# Nanobody variants against a Bacteroidota gamma-glutamylcyclotransferase

The nanobody covered two helical stretches of a Bacteroidota gamma-glutamylcyclotransferase and the loops beside them. One stretch offered alanine, methionine and phenylalanine side chains next to accessible backbone. The other presented a tyrosine amid a lysine and several glutamates.

Target sequence: MTETTDLLFVYGTLLGQSNSAMASFLKENSQIVENGFFPGELYDLGDYPGAVFIAHAPTKVYGTILKLTDWENTLAKLDEYEETGPGFVQPNEYLRKIIQVENLSGRFLNCWVYEYNYSTKNKTLIASGKYLKKGNEFA

Starting nanobody: EVQLQASGGGLVQAGGSLRLSCAASRSIAGMSINGWYRQAPGKQRELVASIFRLGSTDYPDSVKGRFAISRDNAENTVYLQMNSLKPEDTAVYYCNTEERHSEDFWGQGTQVTVSS

This is the structural model for those sequences.
Amino acid sequence: MTETTDLLFVYGTLLGQSNSAMASFLKENSQIVENGFFPGELYDLGDYPGAVFIAHAPTKVYGTILKLTDWENTLAKLDEYEETGPGFVQPNEYLRKIIQVENLSGRFLNCWVYEYNYSTKNKTLIASGKYLKKGNEFA
Amino acid sequence: EVQLQASGGGLVQAGGSLRLSCAASRSIAGMSINGWYRQAPGKQRELVASIFRLGSTDYPDSVKGRFAISRDNAENTVYLQMNSLKPEDTAVYYCNTEERHSEDFWGQGTQVTVSS
């Protein structure tokens, strides 16, 4: 059974405040819909984050829901960027999955998410569930 | 660290063509994405072409069908072929390269001026 959606939930470096080519590509190929979250854990991987969905977790992963333009083509390029799929080194660091994301009004939306697929042993949990590193001001 | 050198800009009549080059100081074969951007006076910098690691490309509607990005991994060079140029294409053009989830590297700009 193939589930699909044109919604992408982003929780990390793909957010559209970067001047990077990937962030610019997403800005050109999506619209911000709203903010949301899913139950799970967010980890600091050093230069970028990784999130894991955990049903009924006491913690949440927060991010932004994007509606993709030409969503199949856009996801294919995102998979290239994330090195996700059978053509890349196995196991992939991220797997693209549909996860139920809750918006701030309590509505549930099915979104594509790049879920972290490596061990989280020895990784620092970001207890807030919000990734604020690199170009974000802690001071 | 990758140093990028953009070249090939100049003055061209509307309807004409230019080819920009972006030479890298070392291999770009493993980079996740290479891009060309432009910035006209008083406007924000915009992405006008991108090429991903496996060769897929993307263009905004304003240049689609007129611009073509390509990459020569053996020469560590990214190209932008610009055809059917319009005065609206007048801008400083920049190239960049990006590793996945890491910092990107930028070249100095090259001026493209399209006269009517």

All structures and changes in binding were computed, and none was measured. Numbering runs sequentially along each chain rather than by an antibody scheme, and residues belong to the binder unless marked as the target's. Each variant was built on, and compared with, the best design so far, called the reference.

## N34S/N96T

N34 in CDR1 had no stable contact with the target, and N96 in CDR3 only grazed target A21. The variant was a better predicted binder and became the reference.

Neither new side chain added a contact. Elsewhere, I33 met target Y81, and CDR2 gained contacts with target K77 and E80, while E98 lost its hydrogen bonds to the target backbone. Any benefit was probably indirect.

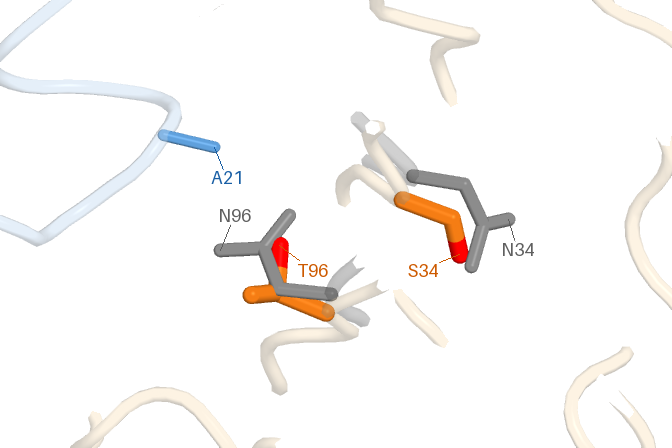
N96T and N34S with target A21, showing old side chains in gray, new ones in orange and the target in blue. The close-ups each come from a single predicted structure, whose polar contacts are dashed; only those that persist from model to model count as bonds in the text.

## R53S/E103R

R53 in CDR2 formed a salt bridge with target E83 and a backbone hydrogen bond to target E80. E103 in CDR3 brushed target K134. The pair was computed to be favorable and was carried forward.

S53 hydrogen-bonded to the backbone of target E80, and R100 took over the bridge to target E83. R103 found no lasting partner, though its charge may have suited this acidic surface.

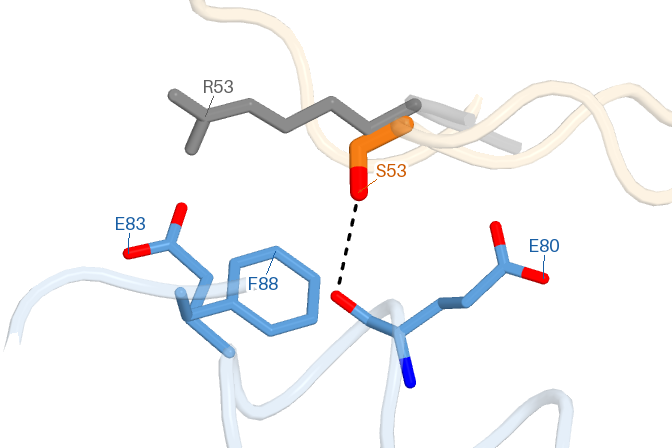
R53S with target E80, E83 and F88.

## D58V/E98L

D58 in CDR2 lay against target F25 and paired with target K77, while E98 in CDR3 touched and hydrogen-bonded to target Y81. These edits were predicted to destabilize the complex greatly, so the reference stood.

Both new side chains kept those neighbors but could not form the polar bonds. Framework Y37 also lost its hydrogen bonds to the backbone of target N19, S20 and A21. Nonpolar contact apparently did not repay the combined losses.

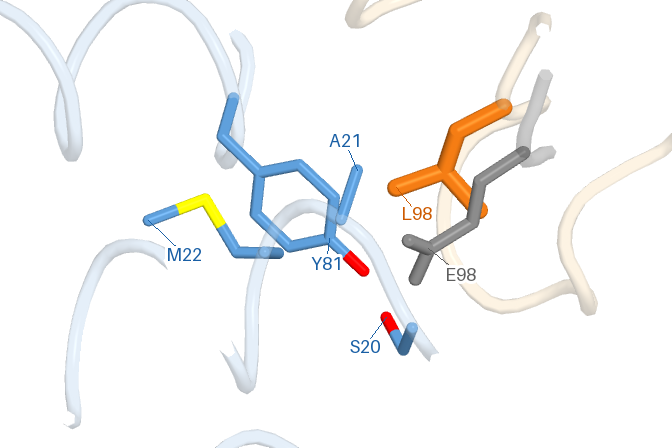
E98L with target S20, A21, M22 and Y81.

## I33Y/E99L

I33 in CDR1 nestled among target A21, M22 and Y81, and E99 in CDR3 just reached that tyrosine. The result was a much poorer predicted binder and was set aside.

Y33 kept the same partners, L99 made no steady contact, and H101 no longer rested on target Y81. The larger ring at 33 may have crowded this area, although the contacts did not clearly explain so large a loss.

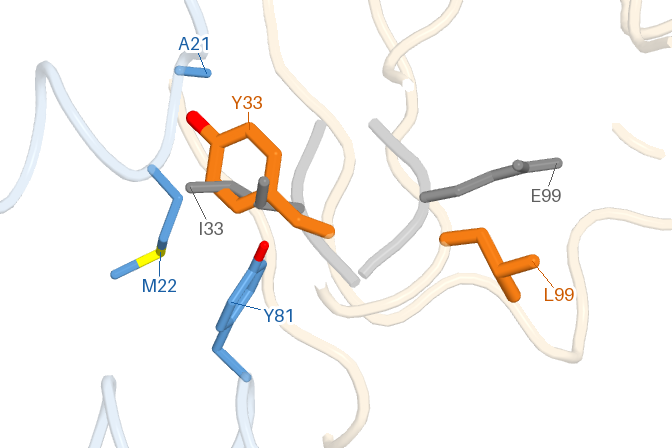
I33Y and E99L with target A21, M22 and Y81.

## S32I/S56I

S32 in CDR1 sat against target Y81. S56 in CDR2 touched target K77 and hydrogen-bonded to target E80. Placing isoleucine at both was computed to be highly unfavorable, and the serines stayed.

The complex could not be modelled reliably, leaving no new contacts to interpret. One or both sites may have lacked room for a branched side chain.

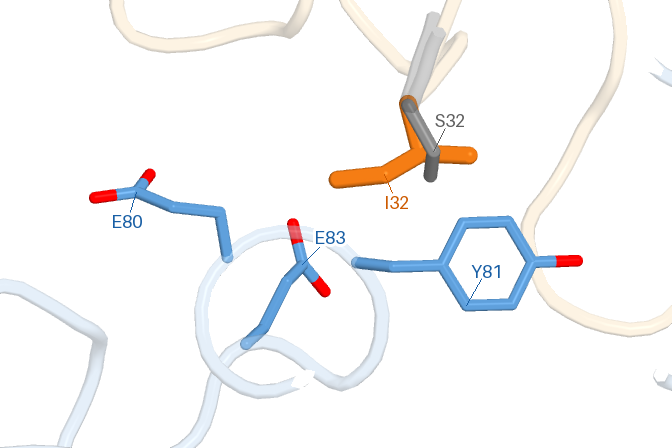
S32I with target E80, Y81 and E83.

## S53A/L54E

In CDR2, S53 bonded to the backbone of target E80. L54 leaned on target E80 and F88 and bonded to the former through its own backbone. This variant was a far poorer predicted binder and was dropped.

No trustworthy binding geometry emerged. Plausibly, E54 brought a negative charge to an acidic patch while A53 removed a useful hydroxyl.

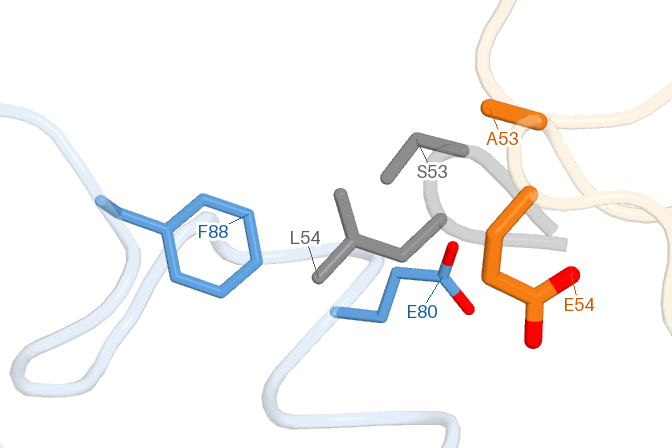
L54E and S53A with target E80 and F88.

## S56A/T57N

S56 contacted target K77 and E80, and its neighbor T57 made a backbone hydrogen bond to target K77. Predicted binding was essentially unchanged, and the reference was retained.

A56 still touched target K77 and bonded to target E80 through its backbone, as did G55. N57 preserved the bond to target K77. Main-chain bonding probably made these side chains replaceable.

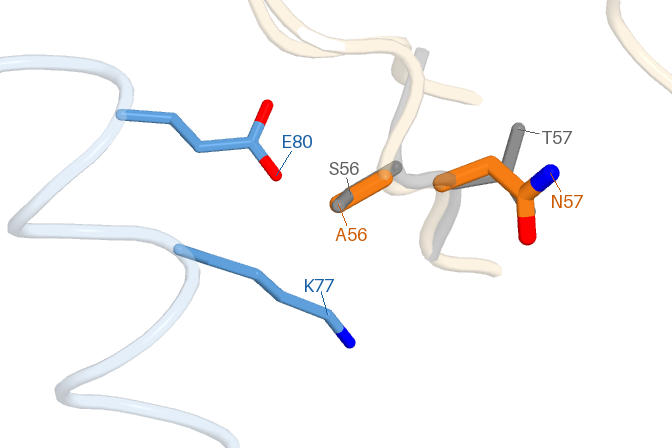
S56A and T57N with target K77 and E80.

## S32H/L54F/G55L/S56G

S32 touched target Y81, while L54, G55 and S56 ran past target E80, with target F88 and K77 on either side. Together the edits were predicted to destabilize the complex severely, and none was kept.

H32 bonded to target E83, and L55 reached target A76, K77 and E80. However, F54 lost target F88, G56 disengaged, F52 left target E80 and Y81, and D58 approached the like-charged target E28. The added bulk seemed to have displaced CDR2.

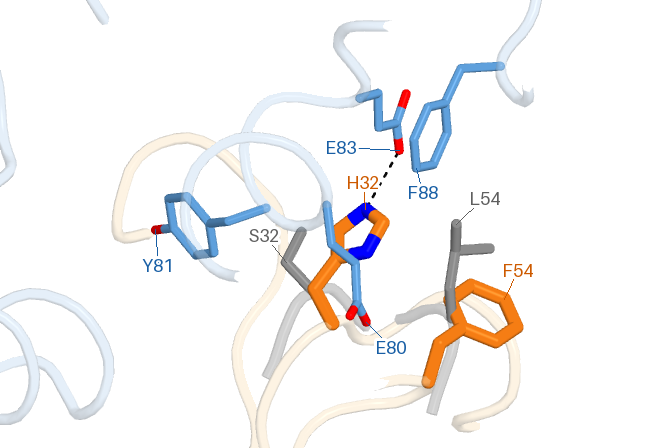
S32H and L54F with target E80, Y81, E83 and F88.

## S32G/D58N

S32 rested on target Y81, and D58 touched target F25 while forming a salt bridge with target K77. The pair was computed to be roughly neutral and was not adopted.

G32 scarcely reached target Y81, and N58 lay against target F25 and K77 without the charge pairing. This suggested that the salt bridge was dispensable.

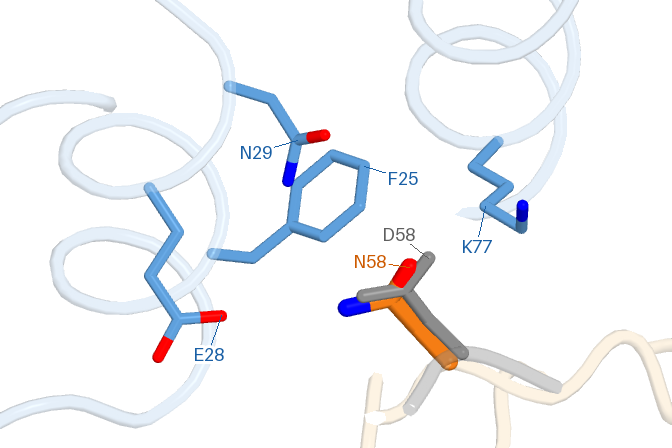
D58N with target F25, E28, N29 and K77.

## E98D/R100K

E98 hydrogen-bonded to target Y81. R100, also in CDR3, lay against that tyrosine and formed salt bridges with target E82, E83 and E93. The variant was a poorer predicted binder, leaving the reference in place.

D98 bonded to the backbone of target A21 instead. K100 touched target Y94 but kept a salt bridge only with target E93. Lysine may have spanned the acidic cluster less well than arginine's broad guanidinium group, though its effect was not isolated.

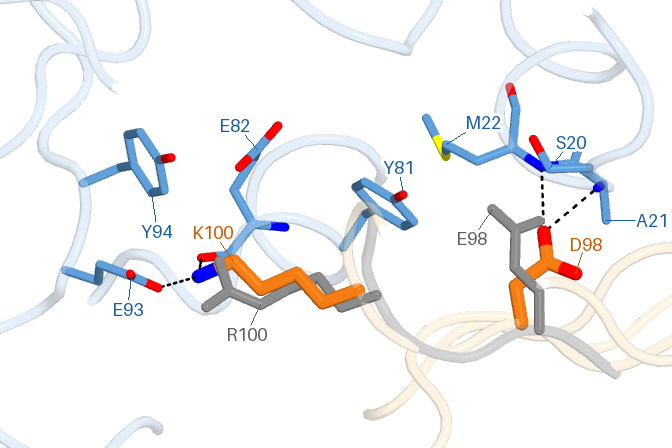
R100K and E98D with target S20, A21, M22, Y81, E82, E93 and Y94.

## L54F/R100H

L54 lay against target E80 and F88, and R100 engaged the target's glutamate cluster. The combination was computed to be strongly unfavorable and was discarded.

F54 kept its partners and added target G87, whereas H100 contacted only target Y81. Histidine is shorter and mostly uncharged, so the missing salt bridges were the likelier cause.

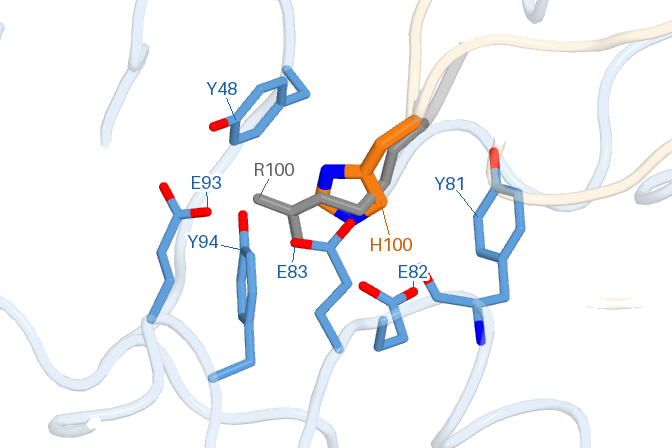
R100H with target Y48, Y81, E82, E83, E93 and Y94.

## T96N/E99D/D104T

Within CDR3, T96 and E99 lightly touched target A21 and Y81, respectively, and D104 rested on target S20. The edits were predicted to stabilize the complex, and this variant became the reference.

D99 made a backbone hydrogen bond to target Y81, while the restored N96 and new T104 skimmed the region around target N19. S32 gained a bond to the backbone of target Y81 and D58 one to target N29, though Y37 lost bonds. The gain may have come from the loops settling differently.

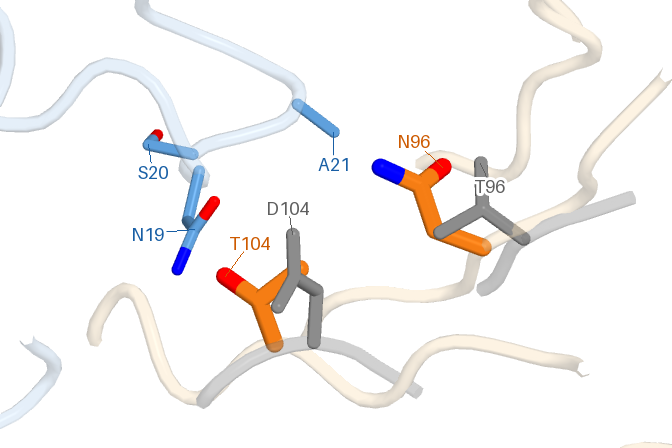
D104T and T96N with target N19, S20 and A21.

## E98D/T104S

E98 now hydrogen-bonded to target S20 and Y81 and to the backbone of target A21 and M22. T104 grazed target N19, S20 and A21. Trimming both gave a much poorer predicted binder, which was not kept.

D98 held the backbone bonds but lost the other two, and S104 settled on target S20. S32 and D99 also lost their bonds to target Y81, and R100 its bridge to target E83. A looser hold around the tyrosine may have mattered in this combination.

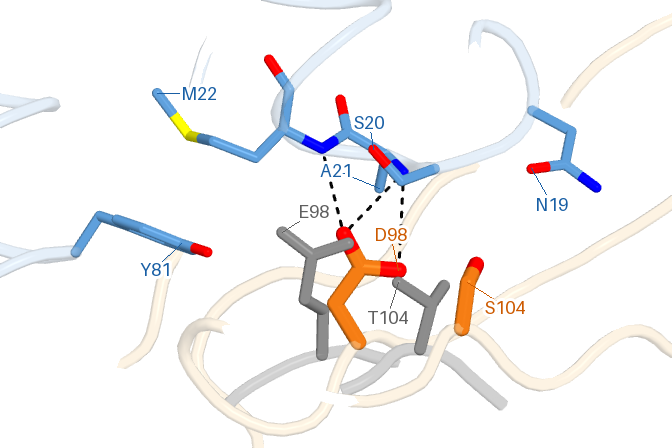
E98D and T104S with target N19, S20, A21, M22 and Y81.

## S32A/D58F/E98D/D99E

S32 bonded to target Y81 and E83, and D58 contacted target F25, N29 and K77. E98 linked target S20, A21 and M22 with target Y81, to which D99 also bonded. This set was computed to be favorable and became the reference.

F58 spread across target F25, E28 and N29, A32 stayed against target Y81, and D98 kept the bonds to the target backbone. The restored E99 only brushed target Y81. An aromatic ring in place of an acid near target F25 and E28 may have outweighed the lost polar bonds, but no edit could be credited alone. E98D, previously seen in poorer variants, was evidently tolerated here.

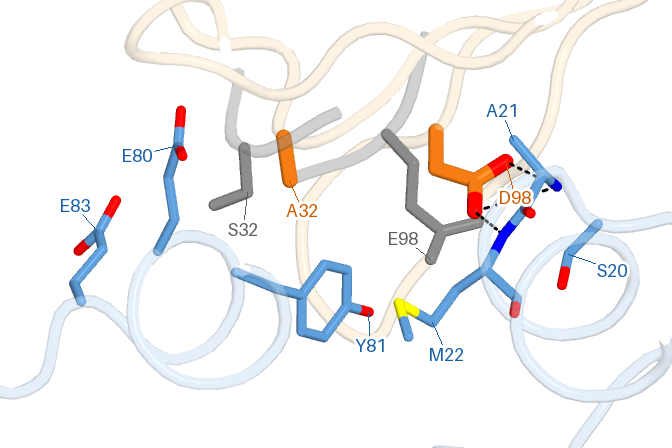
E98D and S32A with target S20, A21, M22, E80, Y81 and E83.

## F58Y/D98L

F58 covered target F25, E28 and N29, while D98 bonded to the backbone of target A21 and M22. The pair was predicted to destabilize the complex sharply, and the reference stood.

Y58 kept its neighbors and added target K77, but L98 merely touched target A21. Leucine cannot accept hydrogen bonds from backbone amides, and its presence in both this variant and D58V/E98L pointed to a need for polarity at 98.

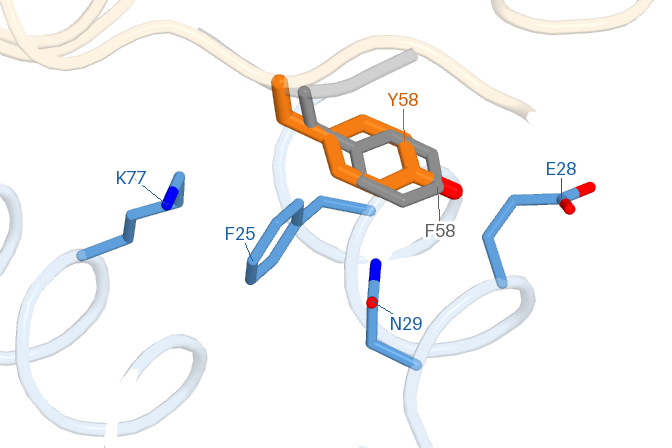
F58Y with target F25, E28, N29 and K77.

## Final design: S32A/N34S/R53S/D58F/E98D/E103R/D104T

The best design came from the S32A/D58F/E98D/D99E variant. It was a far better predicted binder than the start, with a confidently modelled interface. Positions 96 and 99 had returned to their original residues.

Final nanobody: EVQLQASGGGLVQAGGSLRLSCAASRSIAGMAISGWYRQAPGKQRELVASIFSLGSTFYPDSVKGRFAISRDNAENTVYLQMNSLKPEDTAVYYCNTDERHSRTFWGQGTQVTVSS

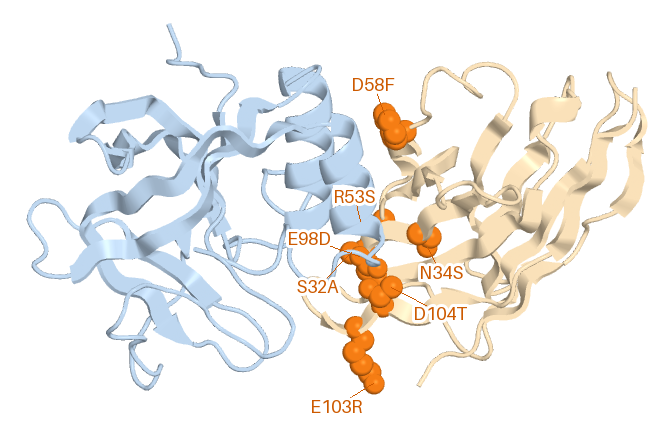
The final complex, with the target in pale blue, the binder in pale orange and side chains that differ from the start as orange spheres.

## What the predictions favored

In CDR3, the predictions favored arginine at 100 facing target E82 and E93, and an acidic residue at 98 accepting hydrogen bonds from the backbone of target A21 and M22. Around target Y81, they favored a small residue at 32 and isoleucine at 33. F52 and H101 also contacted that tyrosine but were never edited.

In CDR2, the preferred arrangement was a compact turn bonding to target E80, with small residues at 53, 55 and 56 and leucine at 54 against target F88. Position 58 did not need a charge, and the best design placed phenylalanine there against target F25.

Features to avoid were bulk at 32, 33, 55 or 56, glutamate or phenylalanine at 54, leucine at 98, and lysine or histidine at 100. Because every variant combined edits, each of these preferences remained an inference.